Fitting a nanobody to an FAD/NAD(P)-binding domain from Enterobacteriaceae

The chemical problem at this site is that aromatic rings, prolines and isoleucines lie close to charged groups and exposed backbone. A binder has to cover the greasy parts while giving any polar group it buries a partner in place of water. The target is a conserved Enterobacteriaceae protein with an FAD/NAD(P)-binding domain, and the binder is a nanobody. All structures and binding effects here are predictions, and none is a measurement.

Target sequence: MKKIAIVGAGPTGIYTLFSLLQQQTPLPISIFEQADEAGVGMPYSDEENSKMMLANIASIEIPPINCTYLEWLQKQEASHLQRYGVKKETLHDRQFLPRILLGEYFRDQFLRLVDQARQQKFAVAVYESCQVTDLQITNAGVMLATNQDLPSETFDLAVIATGHVWPDEEEATRTYFPSPWSGLMESKGRCV

Starting nanobody: QVQLVETGGGSVQAGDSLTLSCAASERLFGIDILGWYRQVPGKEREPVAALFLIVGYTNYADSVEGRFTISRDNAKNTMYLRMSSLKPEDTAVYYCAALDFGGAGDFYRYWGQGTQVTVSS

This is the structural model for those sequences.
């Protein structure tokens, strides 16, 4: 049974976990997030500014997890949306909305995915406030170094899901870690 | 810097098919979503099709669902929009786009220059 590490629990990491759950065969999965809350993305430096800043992505572009982002928004209390200047009655799937709401959607969907994974007998461990600082590729697998005092563990695959790029200047010279979702995507039947 | 270049536009008759291509000037790393947008003069650019790379999820605007198909050839670093049963209403400039989930929800979007599609009745 392959043992999987997911480095980063922002949107990329969330969709990696989602894709792995489509396998029907339980896998040991360890998720490492440097922020204190996995499933939100990078923390913002100023809460007031972050609350009003718009995301540059619309619901139509965002794959559903347990539901679409628009469906999730429609389930929120009108008073909660109003705190961010959003009127529930005018919601549609082509809007650019305050990015903090998108973060709340991803956090909710991530927590639901972790619960679903455990119900399906996936051994899921989530390490928040845990920065992966180094990666060693060995014949036995991938070893991760972190800023936490964790037991040493070897993984068969590490998915780097920290968003923008794995260390930029070495991207073209680094070995890509195979995405486990290439095979998972075939089960969805939408990839060519 | 990543540059996207659309090709395959042109003039066709209603009911015809056309395939647009979008090539990246260099390998796209960290890109999460590929998509096609279109713009009619005097109107806002609108999303037409999106492909979420990690999960292979595709979605389409209602006006094109069932007629358009987005796809990607990773070996050629190229994305496609296959358009069938074209209608005069599909006449627009078509843009490919790539989106990177940046930190803190600051998504970085790259655009192509656009290619004209004209559908005559």

Numbering runs sequentially along each chain, without an antibody scheme. Swaps are always in the nanobody, and each variant is compared with the baseline, the best design up to that point.

Phenylalanine 101 to glutamine with arginine 109 to histidine, compared with the starting design, is predicted to produce looser binding. Both sit in CDR3, where Phe101 rests against target Pro11 and Ile57, while Arg109 forms a salt bridge with target Glu61 and a hydrogen bond to the target's Asn56 backbone. The variant cannot be placed reliably. Glutamine is a polar substitute for a ring, and histidine is shorter than arginine and mostly neutral, so either could be responsible.

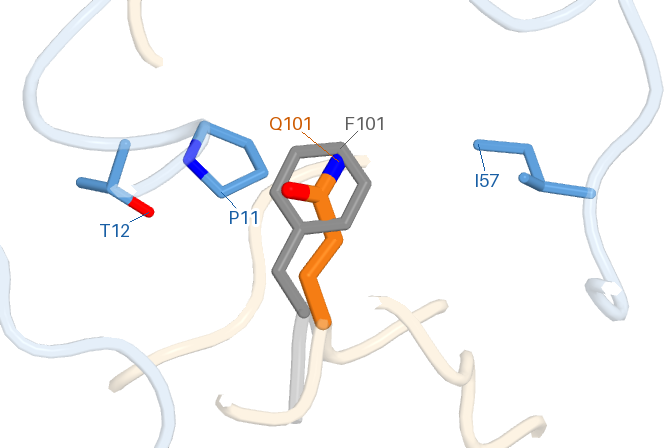
Phenylalanine 101 to glutamine, laid onto the earlier pose near target Pro11, Thr12 and Ile57, with the old side chain gray, the new one orange and the target blue. In every panel, a dashed line is a polar contact in that particular model; some don't hold up in repeat predictions, and the text doesn't count them.

The phenylalanine 29 to leucine, arginine 109 to asparagine variant is a weaker predicted binder than the baseline, again with an uncertain placement. In CDR1, Phe29 lies against target Tyr176, and asparagine at 109 has no charge to offer target Glu61. Both variants that remove Arg109 lose ground, which suggests its salt bridge matters, though neither tests it alone.

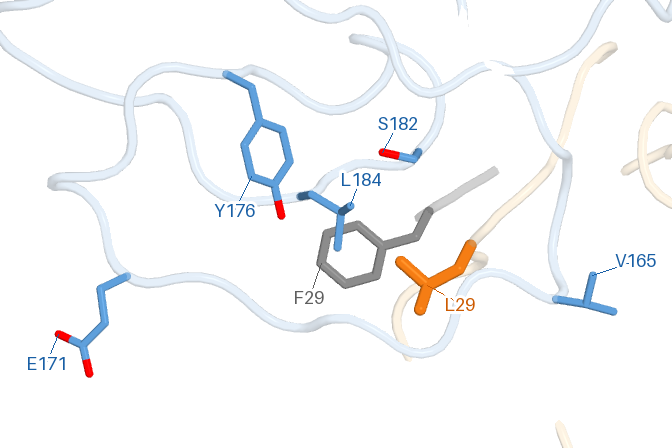
Phenylalanine 29 to leucine, with target Val165, Tyr176 and Leu184.

Glycine 103 to tryptophan makes predicted binding weaker. This CDR3 glycine has no consistent target contact, and the variant has no trustworthy docking geometry, so the contacts offer no explanation. The loop may need glycine's flexibility or lack room for an indole.

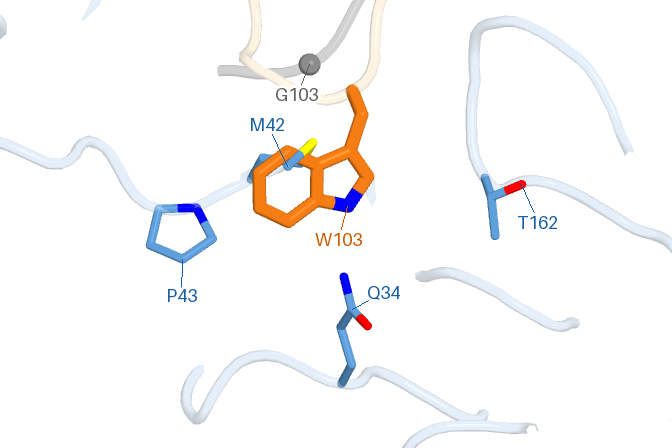
Glycine 103 to tryptophan, laid onto the earlier pose near target Met42, Pro43 and Thr162.

Aspartate 106 to leucine with tyrosine 110 to alanine produces looser modelled binding than the baseline, with no dependable pose. In CDR3, Asp106 makes a salt bridge with target Arg99, while Tyr110 only grazes target His164. Leaving that arginine without its counter-charge is a plausible cost, but the missing ring could contribute too.

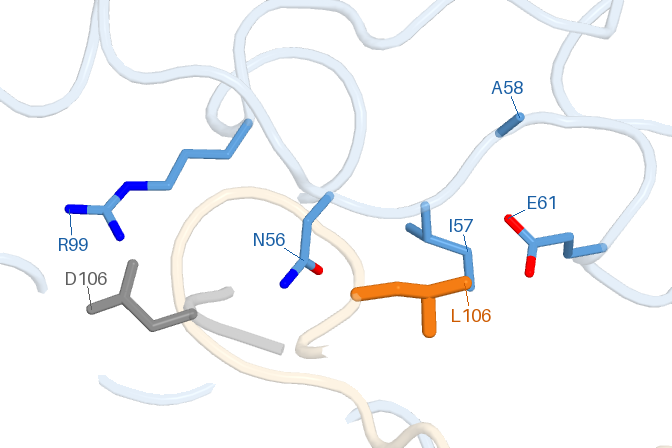
Aspartate 106 to leucine, laid onto the earlier pose near target Asn56, Ile57 and Arg99.

The isoleucine 54 to threonine, tyrosine 108 to phenylalanine variant is expected to be a weaker binder, and its position is also unresolved. Ile54 in CDR2 sits against target Thr12, Tyr15 and Trp181, and Tyr108 in CDR3 against target His164. Phenylalanine keeps its ring, so the smaller, more polar threonine in an aromatic neighborhood is my first suspect.

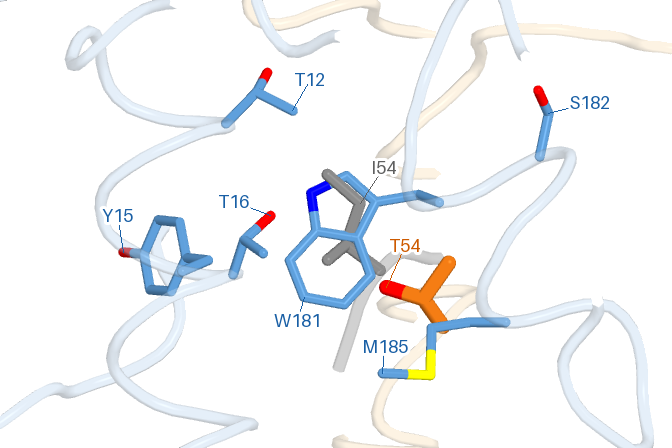
Isoleucine 54 to threonine, with target Thr12, Tyr15 and Trp181.

Isoleucine 54 to leucine makes predicted binding much stronger. The nanobody repositions, and Leu54 keeps target Tyr15 while trading target Thr12 and Trp181 for Leu184. Leucine is just as large and greasy but branches one carbon farther from the backbone, so the gain probably comes from shape. This becomes the baseline.

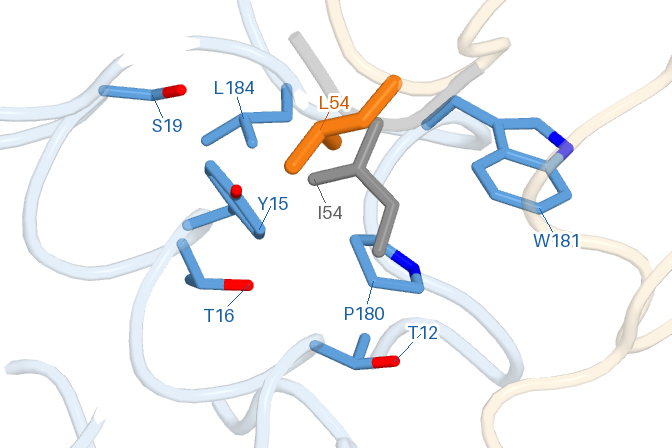
Isoleucine 54 to leucine, with target Thr12, Tyr15, Trp181 and Leu184.

Phenylalanine 52 to alanine with tyrosine 57 to arginine is predicted to produce far looser binding than the Leu54 baseline. These CDR2 rings cover adjoining surface, Phe52 on target Tyr15 and Pro63, and Tyr57 on target Pro63 and Pro64. No convincing pose emerges. Losing both may leave too little cover for the prolines in this setting.

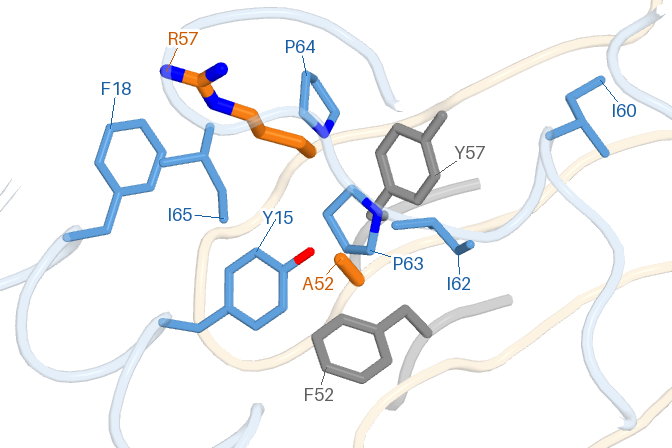
Tyrosine 57 to arginine and phenylalanine 52 to alanine, with target Tyr15, Pro63 and Pro64.

The phenylalanine 52 to alanine, glycine 56 to aspartate variant is a stronger binder in the prediction. Ala52 only brushes target Pro63, but the nanobody resettles so that its Ile33 and Val55 gain contact with that proline and its Leu54 meets target Thr12. Neither glycine nor aspartate at CDR2 position 56 holds a target contact. Removing the ring may let its neighbors close in, or the aspartate may reshape the loop. Both swaps carry forward.

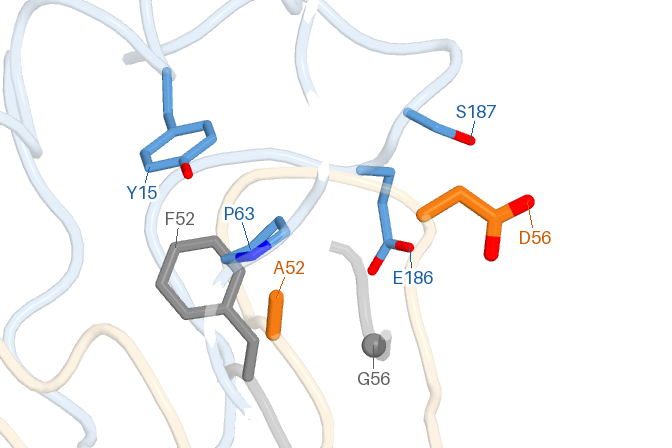
Phenylalanine 52 to alanine and glycine 56 to aspartate, with target Tyr15, Pro63, Glu186 and Ser187.

Tyrosine 57 to arginine with alanine 104 to glycine makes computed binding stronger. In this baseline, Tyr57 lies along target Glu61 through Pro64 and hydrogen bonds to the target's Ile60 backbone. Arg57 instead lies against target Phe18 and Pro64 and bonds to the target's Ile65 backbone, a role that suits its long stem and polar tip. In CDR3, Gly104 skims target Pro43 and His164, where alanine had no lasting contact.

The binder moves again, bringing its Ala52 against target Tyr15 and its Ala50 against target Pro63, while some framework contacts are lost. Both swaps join the baseline, with the credit undivided. Ala52 and Arg57 fared badly together earlier, so Asp56, Gly104 or both apparently change what that pair can do.

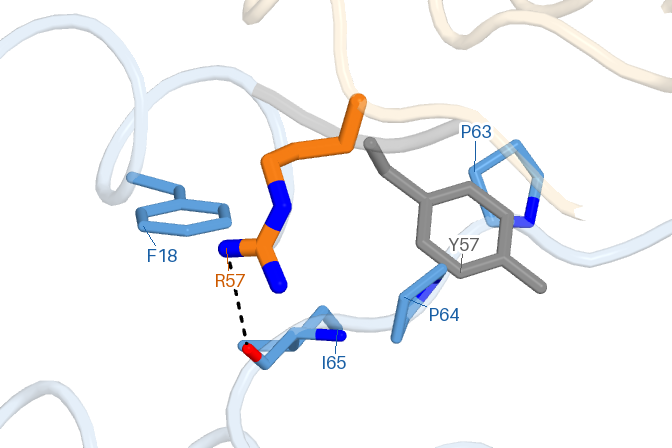
Tyrosine 57 to arginine, with the old binder laid onto the new pose near target Phe18, Pro64 and Ile65.

Phenylalanine 101 to tyrosine with tyrosine 108 to aspartate produces predicted binding about equivalent to the baseline's. Tyr101 keeps target Pro11, gives up target Tyr15 and hydrogen bonds to the target's Gly41 backbone. Position 108 exchanges a ring contact with target Trp166 for a hydrogen bond to target His164. The new polar contacts seem only to offset the lost packing, and the baseline stays.

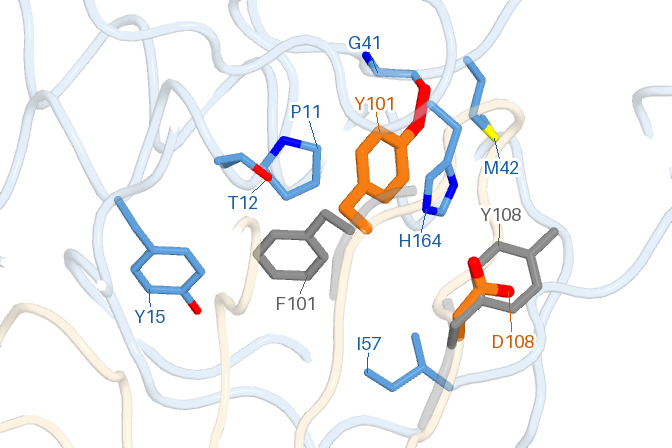
Phenylalanine 101 to tyrosine and tyrosine 108 to aspartate, with target Pro11, Tyr15, Gly41 and His164.

The alanine 52 to valine, valine 55 to aspartate variant is predicted to be a much weaker binder. Val52 keeps alanine's partners, target Tyr15 and Pro63. Asp55 hydrogen bonds to target Ser19 but abandons target Tyr15 and Phe18, which valine covered. As the binder shifts, its Leu54 also loses target Tyr15 and its Arg57 bonds to a different stretch of backbone. A carboxylate beside two aromatic rings is the likely problem, although extra bulk at 52 may add to it.

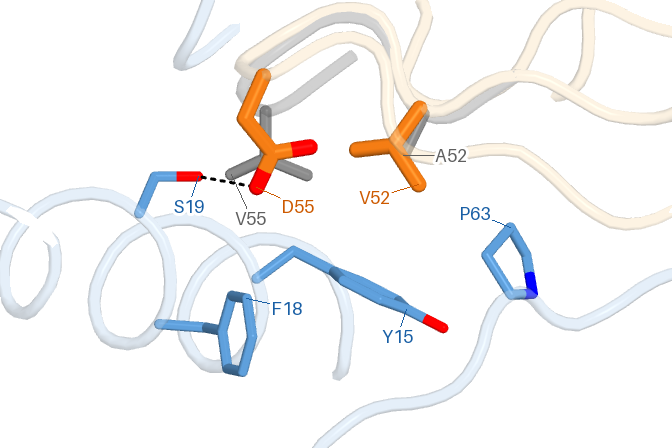
Valine 55 to aspartate and alanine 52 to valine, with the old binder laid onto the new pose near target Tyr15, Phe18, Ser19 and Pro63.

Threonine 58 to tyrosine makes little difference to predicted binding and is not kept. Either side chain at this CDR2 position has only glancing contact with target Pro63 and Pro64, so the larger ring apparently finds nothing more to cover.

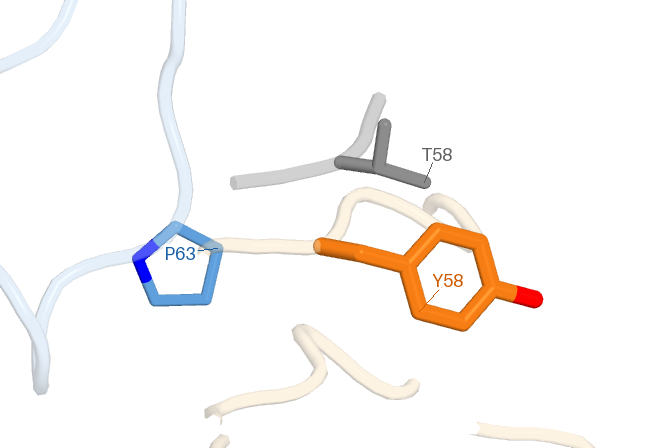
Threonine 58 to tyrosine, with target Pro63.

Tyrosine 108 to alanine produces modelled binding roughly equal to the baseline's, and is also left behind. The contact with target Trp166 disappears, while the nanobody's Phe101 moves from target Tyr15 to Ile57. Because this swap comes alone, it indicates that the ring at 108 is dispensable in this design.

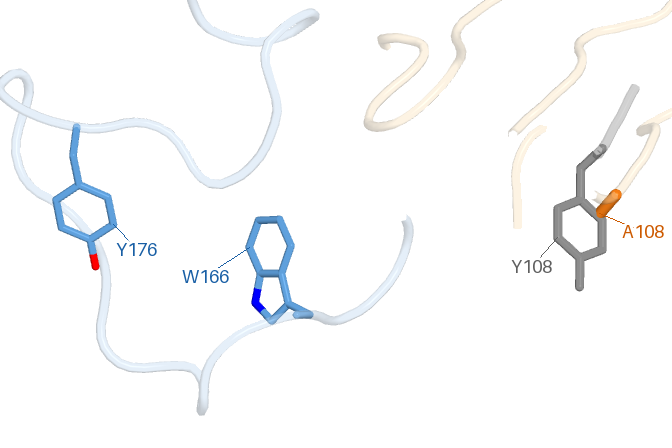
Tyrosine 108 to alanine, with target Trp166 and Tyr176.

The glutamate 26 to threonine, alanine 50 to isoleucine variant is a weaker predicted binder. Position 26 in CDR1 stays clear of the target either way. In CDR2, Ala50 touches target Glu61 and Pro63, but Ile50 keeps only the glutamate, and the binder's Ala52 and Val55 both lose target Tyr15. The bulkier side chain probably props the surfaces apart.

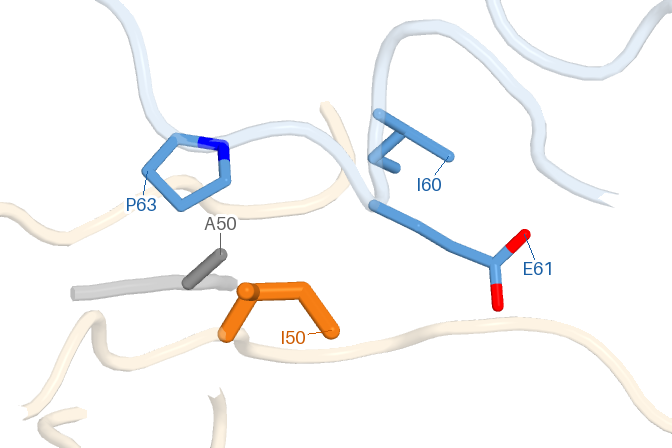
Alanine 50 to isoleucine, with target Ile60, Glu61 and Pro63.

Asparagine 59 to threonine with glycine 104 to proline makes predicted binding far weaker. Asn59 in CDR2 hydrogen bonds to the backbone of target Ser59 and Ile60, whereas the shorter threonine holds no contact in the displaced complex. Pro104 merely skims target Gly41, Met42 and Arg99, and may stiffen CDR3 unhelpfully. Either change could explain the drop.

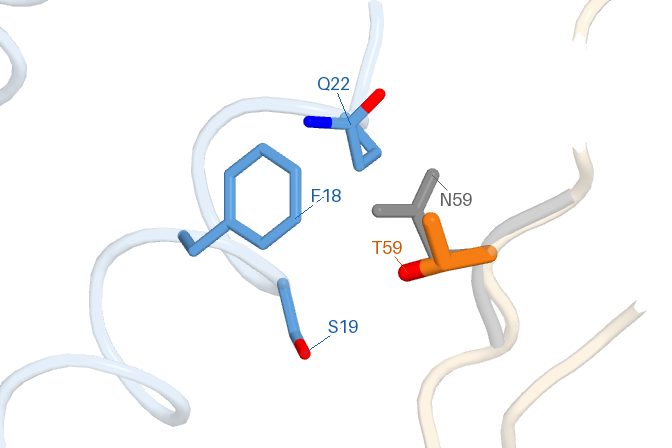
Asparagine 59 to threonine, with the old binder laid onto the new pose near target Phe18, Ser19 and Gln22.

The best design overall carries isoleucine 54 to leucine, phenylalanine 52 to alanine, glycine 56 to aspartate, tyrosine 57 to arginine and alanine 104 to glycine. Its predicted binding is far stronger than the start's, and its interface is modelled with confidence.

Final nanobody: QVQLVETGGGSVQAGDSLTLSCAASERLFGIDILGWYRQVPGKEREPVAALALLVDRTNYADSVEGRFTISRDNAKNTMYLRMSSLKPEDTAVYYCAALDFGGGGDFYRYWGQGTQVTVSS

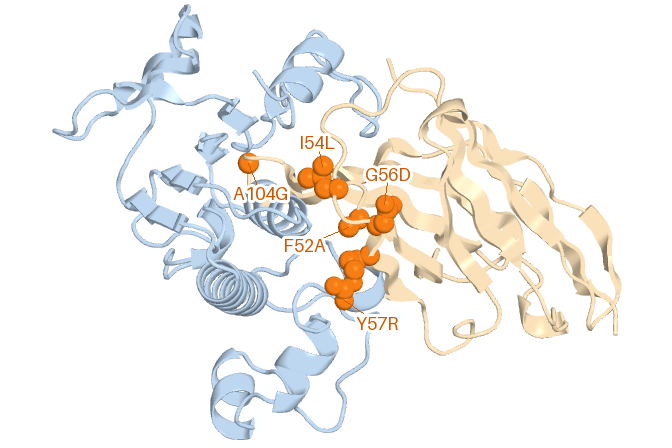
The final complex, with the target pale blue, the binder pale orange and the side chains that differ from the start as orange spheres.

For this target, the predictions favor a close-fitting CDR2 over target Tyr15, Phe18, Pro63 and Pro64. That means leucine at binder position 54, the clearest single gain, a nonpolar valine at 55 and small residues at 50 and 52. Arginine suits 57 when Asp56 and Gly104 accompany it. Around this patch, they favor keeping the binder's Asn59 on the target backbone, an aromatic ring at 101 on target Pro11, and the salt bridges from binder Asp106 to target Arg99 and binder Arg109 to target Glu61, though this evidence comes from paired swaps.

Binder positions 58 and 108 look tolerant. The predictions argue against tryptophan at 103 and, less directly, against polar side chains at 54 or 55, bulk at 50 and proline at 104.